Side-chain substitutions in a minibinder against a Brevundimonas AprI/Inh family metalloprotease inhibitor

The starting design was an 81-residue helical minibinder that lay with its first two helices against an AprI/Inh family metalloprotease inhibitor from Brevundimonas. All structures and outcomes here were computed by a prediction model, and real binding may differ.

Target sequence: MRLERTPRLAEPAEVAGHWRIETKGDGCGVSLTAESVVFPGPDAAGWRLTGDDACLATLHLRGVEAWRPSSDGIALLRADGSLVVFLSRKGQGFEGPGPDGERLRLVRA

Starting binder sequence: MVLSKSVREQFKNMVKYAVYLIKEYPSIDPEKEKKKLRKNILDYAKNVGVELPPEIIDQYIRAYEKRVREVLRERRRRRRR

Here is the predicted structure of the unmutated complex.
């Protein structure tokens, strides 16, 4: 008997690794790490995202330094925990409207 | 007046994400998260160059409030886990 499992939460360790954020003409490598980041205030923690700042700026993702998975996708966050964009789960990766309205894809590198 | 499909998609995602945070992290104050949600929606609208009437913002905020009330009601029904 096969059990289909729909995870309620994406585990950080299962998502961590090397990814690319892509749009139709550009792409940036990023590392989604399982290193915790503590945000100001009583908010939940997130995990560290690293990447080339200049490249991320070309995708309008300047200041994205953290991430948080959810059952439906992934939040890309600033260092203070504020949300830049949320990308929905799509297959083995994520996608959705980027900060400028153009579609972004987050795929394994 | 009419929001594009992609803008509506991101706002709905922001609402879902905010509700997810309330559901998974009991220490988060729903009123503070509501203020963050409103700011996130406004910031996104500014980035994509869309003027949002307050009525439209309030629709997303009310959707958040309804979903959070459901989450909190469900939490109160569960005496043990």

Helix 1 made most of the contacts. Its Gln10 hydrogen-bonded to the backbone of the target's Phe86 and Pro97, while its Asn13, Met14 and Tyr17 covered a strand surface and adjoining loop that included the target's Arg68, Leu83 and Phe86. Helix 2 reached the target's loops around Asp43 and Pro99. Each mutant was made from the running best, initially this design, and compared with it.

1. The interaction between the target and the mutant with tryptophan in place of Ser6 was predicted to suffer greatly. Serine had rested against the target's Pro97, whereas the mutant found no reliable pose. The large indole probably lacked room at this end of helix 1.

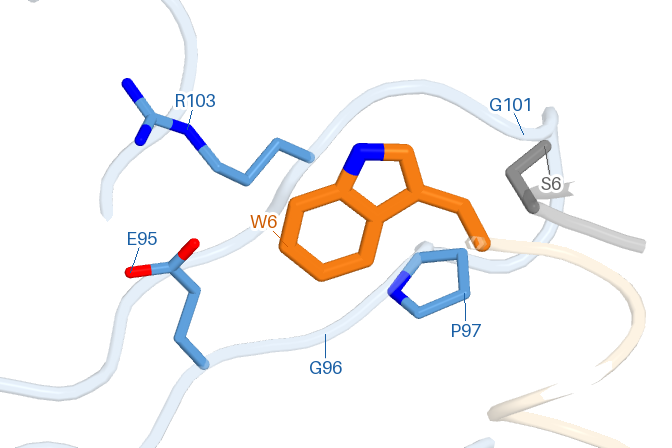
Tryptophan in place of Ser6 near the target's Pro97 and Gly101, with the old side chain gray, the new one orange and target residues blue. Only one of the repeated predictions is pictured each time, with dashes for its possible hydrogen bonds; only those that persist from model to model count as bonds in the text.

2. The binder with arginine in place of Glu24 was expected to bind more avidly, and became the running best. Neither side chain at this helix 1 position held a steady target contact. Elsewhere, the binder's Asn40 gained packing on the target's Leu83, and its Tyr20 left the target's Leu9. These changes did not clearly explain the gain.

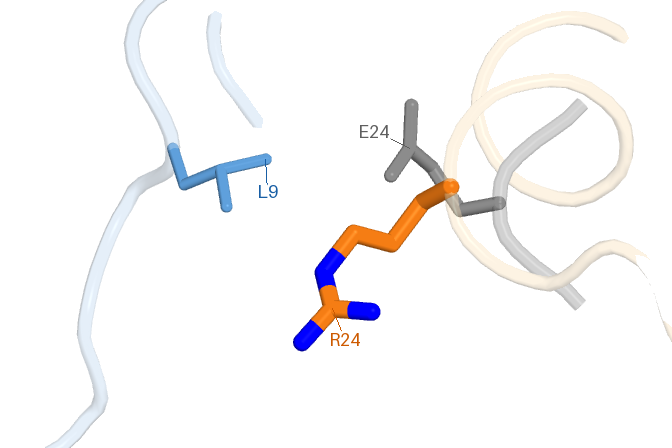
Arginine in place of Glu24, with the target's Leu9.

3. Tryptophan in place of Ser6, now alongside Arg24, sharply reduced predicted binding. Serine's contact with the target's Pro97 again gave way to an uncertain pose, consistent with crowding.

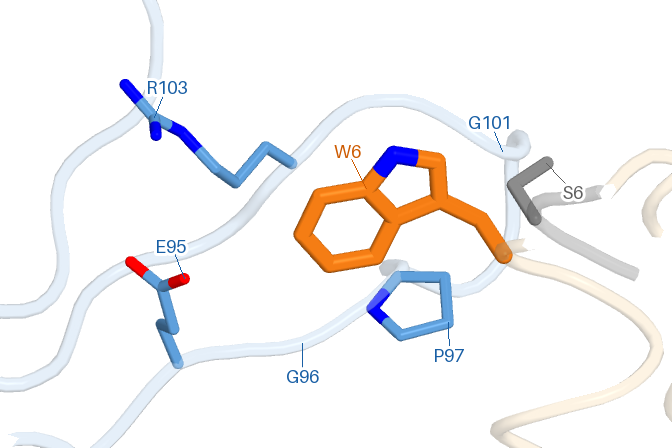
Tryptophan in place of Ser6, near the target's Gly96, Pro97 and Gly101.

4. The mutant with glutamate in place of Arg67, modelled with the target, seemed about the same as a binder and was not kept. This helix 3 position had no lasting target contact with either charge.

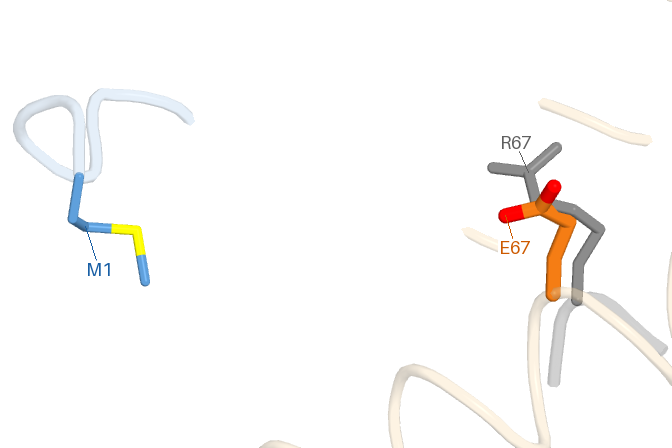
Glutamate in place of Arg67, with the target's Met1.

5. The mutant with lysine in place of Asn13 was predicted to be weaker than the running best. Lysine preserved both the packing on the target's Phe86 and the hydrogen bond to its Ser88, so local contacts did not explain the loss. Elsewhere, the binder's Lys16 and Asp43 formed salt bridges with the target's Asp72 and Arg78, respectively, but its Lys39 approached the like charge of Arg78.

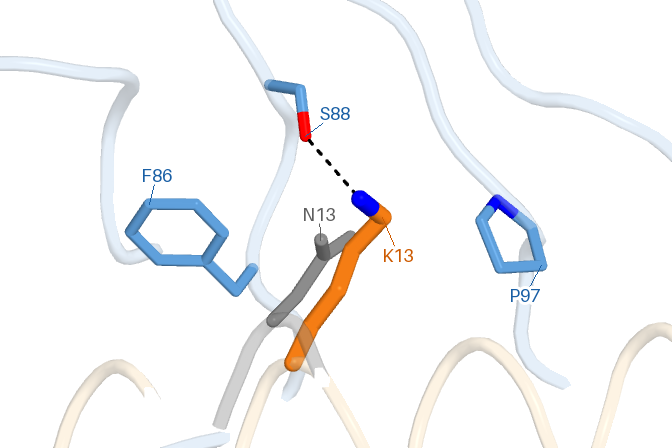
Lysine in place of Asn13, beside the target's Phe86 and Ser88.

6. The target's interaction with the mutant carrying asparagine in place of Arg67 was computed to be essentially unaffected, and the running best stood. Neither residue engaged the target steadily. The binder's Asn40 lost its packing on the target's Leu83 at no evident cost.

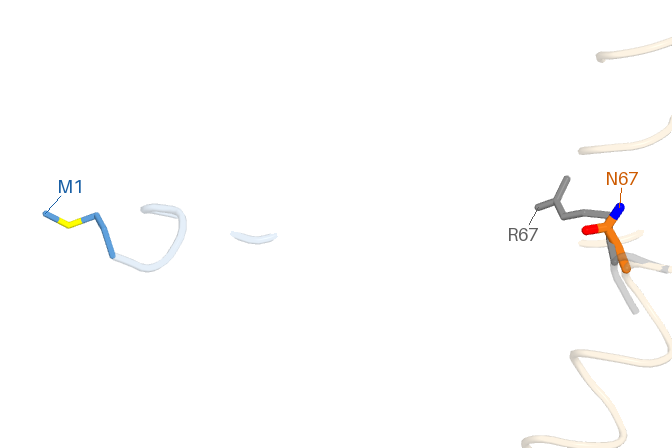
Asparagine in place of Arg67, with the target's Met1.

7. The binder with lysine in place of Gln10 was expected to bind far less avidly. Glutamine had packed on the target's Val85 and Pro97 and hydrogen-bonded to the backbone of Phe86 and Pro97; the mutant could not be placed with confidence. An amide both donates and accepts hydrogen bonds, which lysine's charged tip presumably could not reproduce.

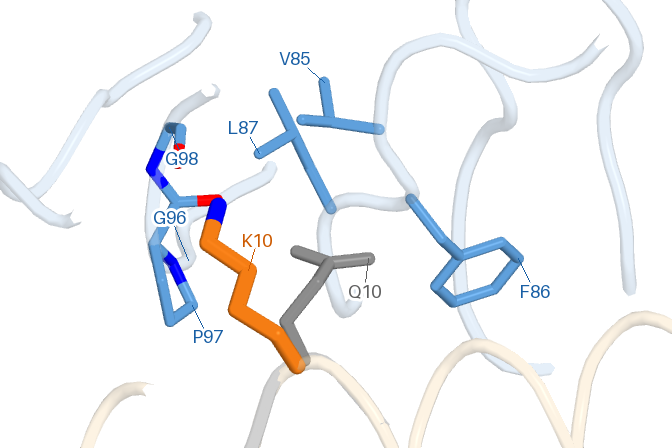
Lysine in place of Gln10, laid onto the earlier pose near the target's Val85, Phe86 and Pro97.

8. Lysine in place of Ser6, together with tryptophan in place of Glu9, reduced predicted binding. Lysine still touched the target's Pro97. Tryptophan spread over the target's Ser88, Gly96 and Pro97 but gave up glutamate's salt bridge to Arg103. The binder's Gln10 also lost packing, and its Asn13 a hydrogen bond. Neither substitution could be blamed alone.

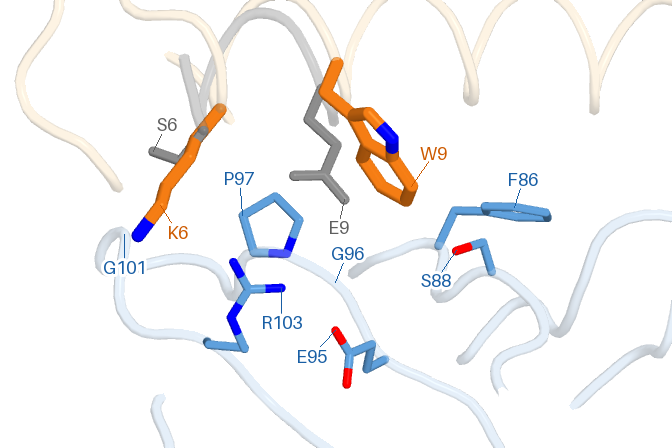
Lysine in place of Ser6 and tryptophan in place of Glu9, near the target's Ser88, Pro97 and Arg103.

9. In the modelled complex, the mutant with serine in place of Tyr20 appeared to be a weaker binder. The helix 1 tyrosine had lain against the target's Ser70, which serine only grazed, and the binder's Gln10 lost contact with the target's Val85. Serine was probably too short to replace the ring.

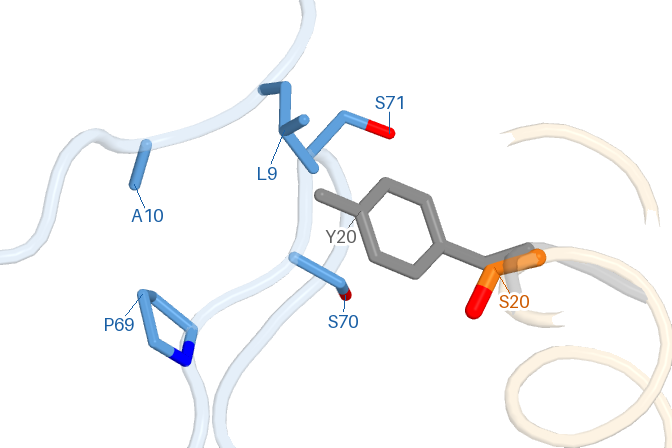
Serine in place of Tyr20, near the target's Pro69, Ser70 and Ser71.

10. The mutant with methionine in place of Lys36 was predicted to be the stronger binder and became the running best. This helix 2 position exchanged a salt bridge with the target's Asp43 for packing on its Ser82. The binder's Asn40 gained a hydrogen bond to the backbone of the target's Leu83, and the binder's own Asp43 paired with the target's Arg78. Helix 2 may have seated better, outweighing some contacts lost along helix 1.

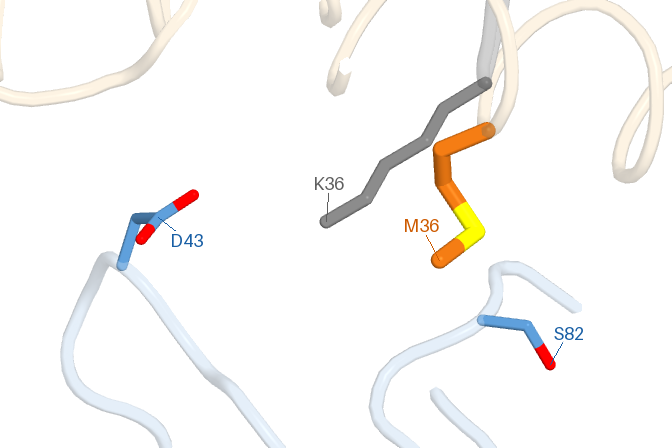
Methionine in place of Lys36, near the target's Asp43 and Ser82.

11. The interaction of the target with the mutant bearing methionine in place of Gln10 was predicted to suffer badly. Methionine packed on the target's Pro97 but made neither of glutamine's backbone hydrogen bonds. The binder shifted, and its Met36 and Asn40 lost the contacts just gained. Similar length evidently could not make up for the missing amide.

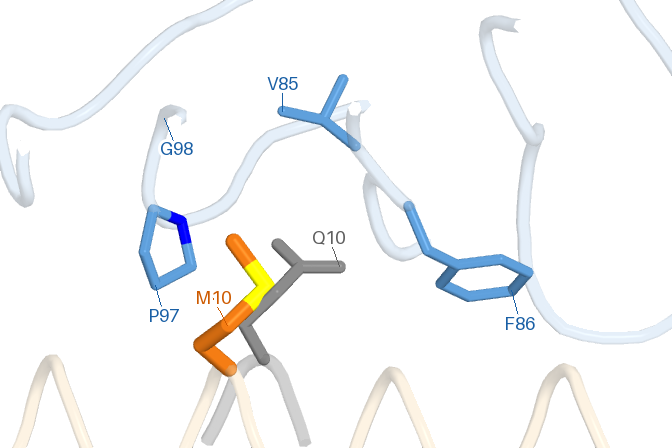
Methionine in place of Gln10, beside the target's Val85, Phe86 and Pro97.

12. The binder with asparagine in place of Asp43 and serine in place of Val48 was expected to bind more avidly, and both helix 2 substitutions were carried forward. Serine kept valine's packing on the target's Pro99 and added a hydrogen bond to its backbone. Asparagine gave up the salt bridge to the target's Arg78, while the binder's Lys39 traded its closeness to that arginine for a salt bridge with the target's Asp80. Either substitution, or both, could have helped.

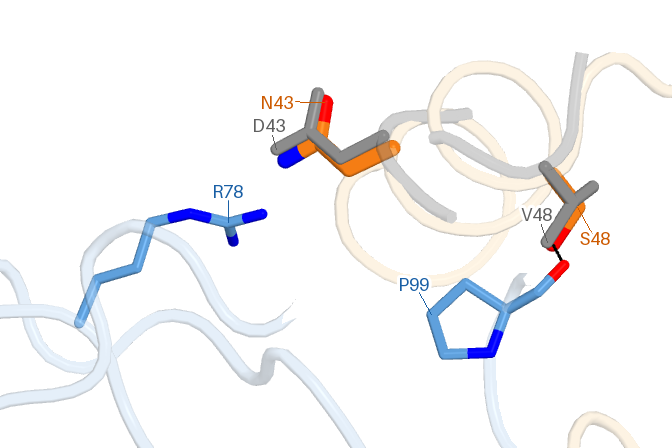
Asparagine in place of Asp43 and serine in place of Val48, with the target's Arg78 and Pro99.

13. Isoleucine in place of Ser6 greatly reduced predicted binding. Serine had by now only brushed the target's Pro97 and Gly101. Isoleucine packed on both, but the binder's Tyr17 lost packing on the target's Arg68. As with tryptophan, added bulk may have kept helix 1 from settling.

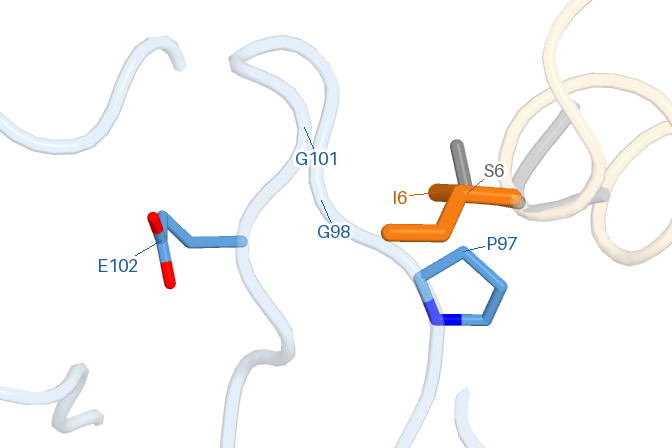
Isoleucine in place of Ser6, beside the target's Pro97 and Gly101.

14. The mutant with leucine in place of Tyr20, modelled against the target, seemed a much weaker binder. Tyrosine had packed on the target's Ser70, but leucine left no dependable pose. Taken with the serine mutant, this suggested that the site needed tyrosine's reach or flat ring, and that hydrophobicity alone was insufficient.

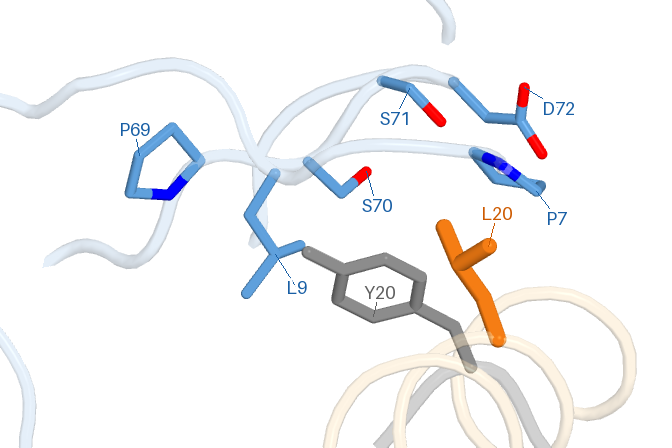
Leucine in place of Tyr20, near the target's Leu9, Pro69 and Ser70.

15. The mutant with valine in place of Met14 and tyrosine in place of Asn40 was predicted to be by far the weaker binder. Both positions still packed on the target's Leu83, but asparagine's hydrogen bond to that backbone disappeared. The pose shifted, costing the binder's Gln10 its packing and its hydrogen bond to the target's Pro97. The two substitutions' effects could not be separated.

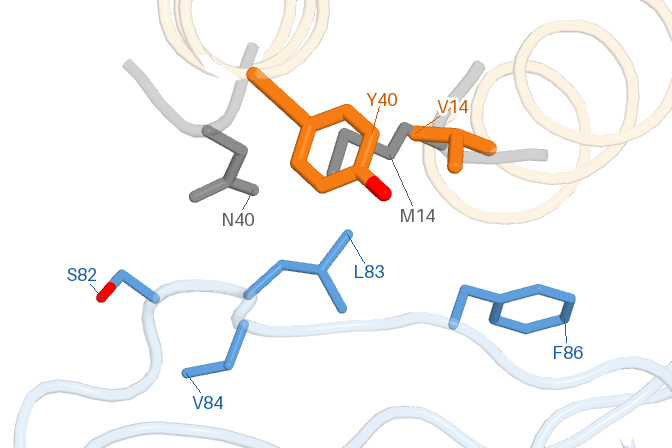
Valine in place of Met14 and tyrosine in place of Asn40, around the target's Leu83 and Phe86.

16. The target's interaction with the mutant carrying asparagine in place of Gln10 was computed to suffer severely, with no well-defined pose. Asparagine kept the amide but was one methylene shorter, probably too short to bridge the backbone of the target's Phe86 and Pro97 as glutamine had.

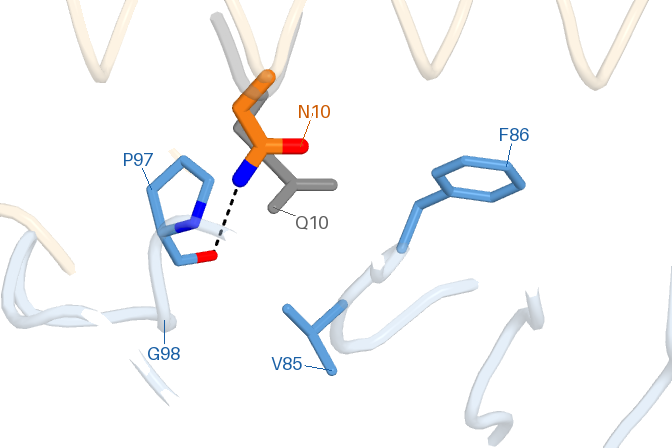
Asparagine in place of Gln10, near the target's Val85, Phe86 and Pro97.

17. The binder with aspartate in place of Ser48 was expected to bind less avidly than the running best. Aspartate lost serine's hydrogen bond to the target's Pro99 backbone and only skimmed Pro99 and Asp100. The binder's Asn47 also lost its hydrogen bond to the target's His60 backbone. A carboxylate cannot donate as a hydroxyl does, and Asp100 may have repelled it.

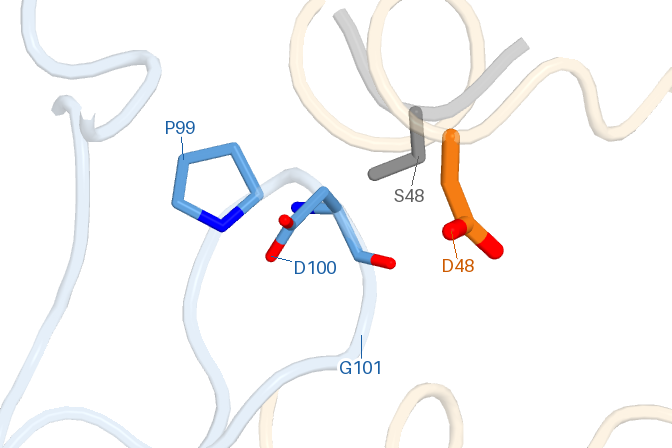
Aspartate in place of Ser48, near the target's Pro99 and Asp100.

18. Aspartate in place of Asn13 strongly reduced predicted binding. Asparagine had packed on the target's Phe86 and hydrogen-bonded to its Ser88, while the mutant had no trustworthy placement. Since aspartate matched asparagine in size and lysine had also fared poorly, charge of either sign seemed unwelcome here.

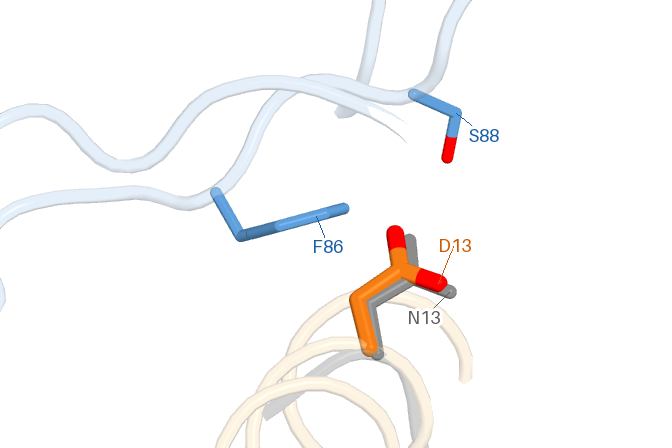
Aspartate in place of Asn13, laid onto the earlier pose beside the target's Phe86 and Ser88.

The best design overall was mutant 12, carrying Arg24, Met36, Asn43 and Ser48. It had a confidently modelled interface and was predicted to bind far better than the starting design.

Final binder sequence: MVLSKSVREQFKNMVKYAVYLIKRYPSIDPEKEKKMLRKNILNYAKNSGVELPPEIIDQYIRAYEKRVREVLRERRRRRRR

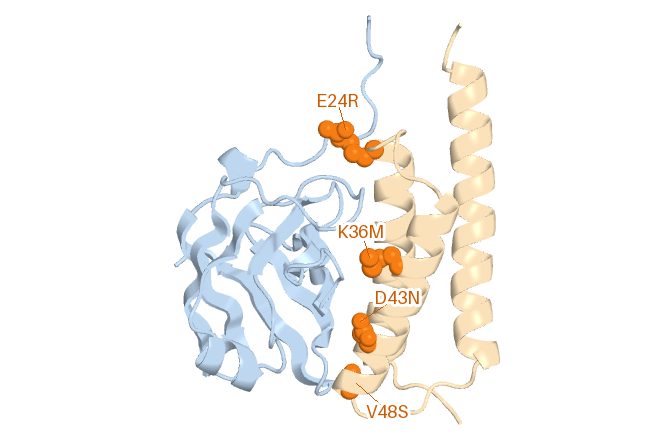
The final complex, with the target pale blue, the binder pale orange and the side chains that differ from the start as orange spheres.

On helix 1, the predictions favored glutamine at position 10, apparently for an amide long enough to reach the backbone of the target's Phe86 and Pro97. They also favored small serine at 6, neutral asparagine at 13 and tyrosine at 20. The binder's Glu9 paired with the target's Arg103, its Met14 covered Leu83, and its Tyr17 engaged Arg68, Ala75 and Phe86, though none of these three was varied alone. Arginine was preferred over glutamate at 24 for no clear reason, and position 67 seemed indifferent.

On helix 2, the predictions favored methionine at 36 against the target's Ser82 and, together with asparagine at 43, a small hydrogen-bond donor at 48. The binder's Asn40, Tyr44, Asn47 and Ser48 all hydrogen-bonded to the target's backbone. The predictions argued against bulk at 6, charge at 13, smaller side chains at 20, aspartate at 48 and trading backbone hydrogen bonds for packing alone.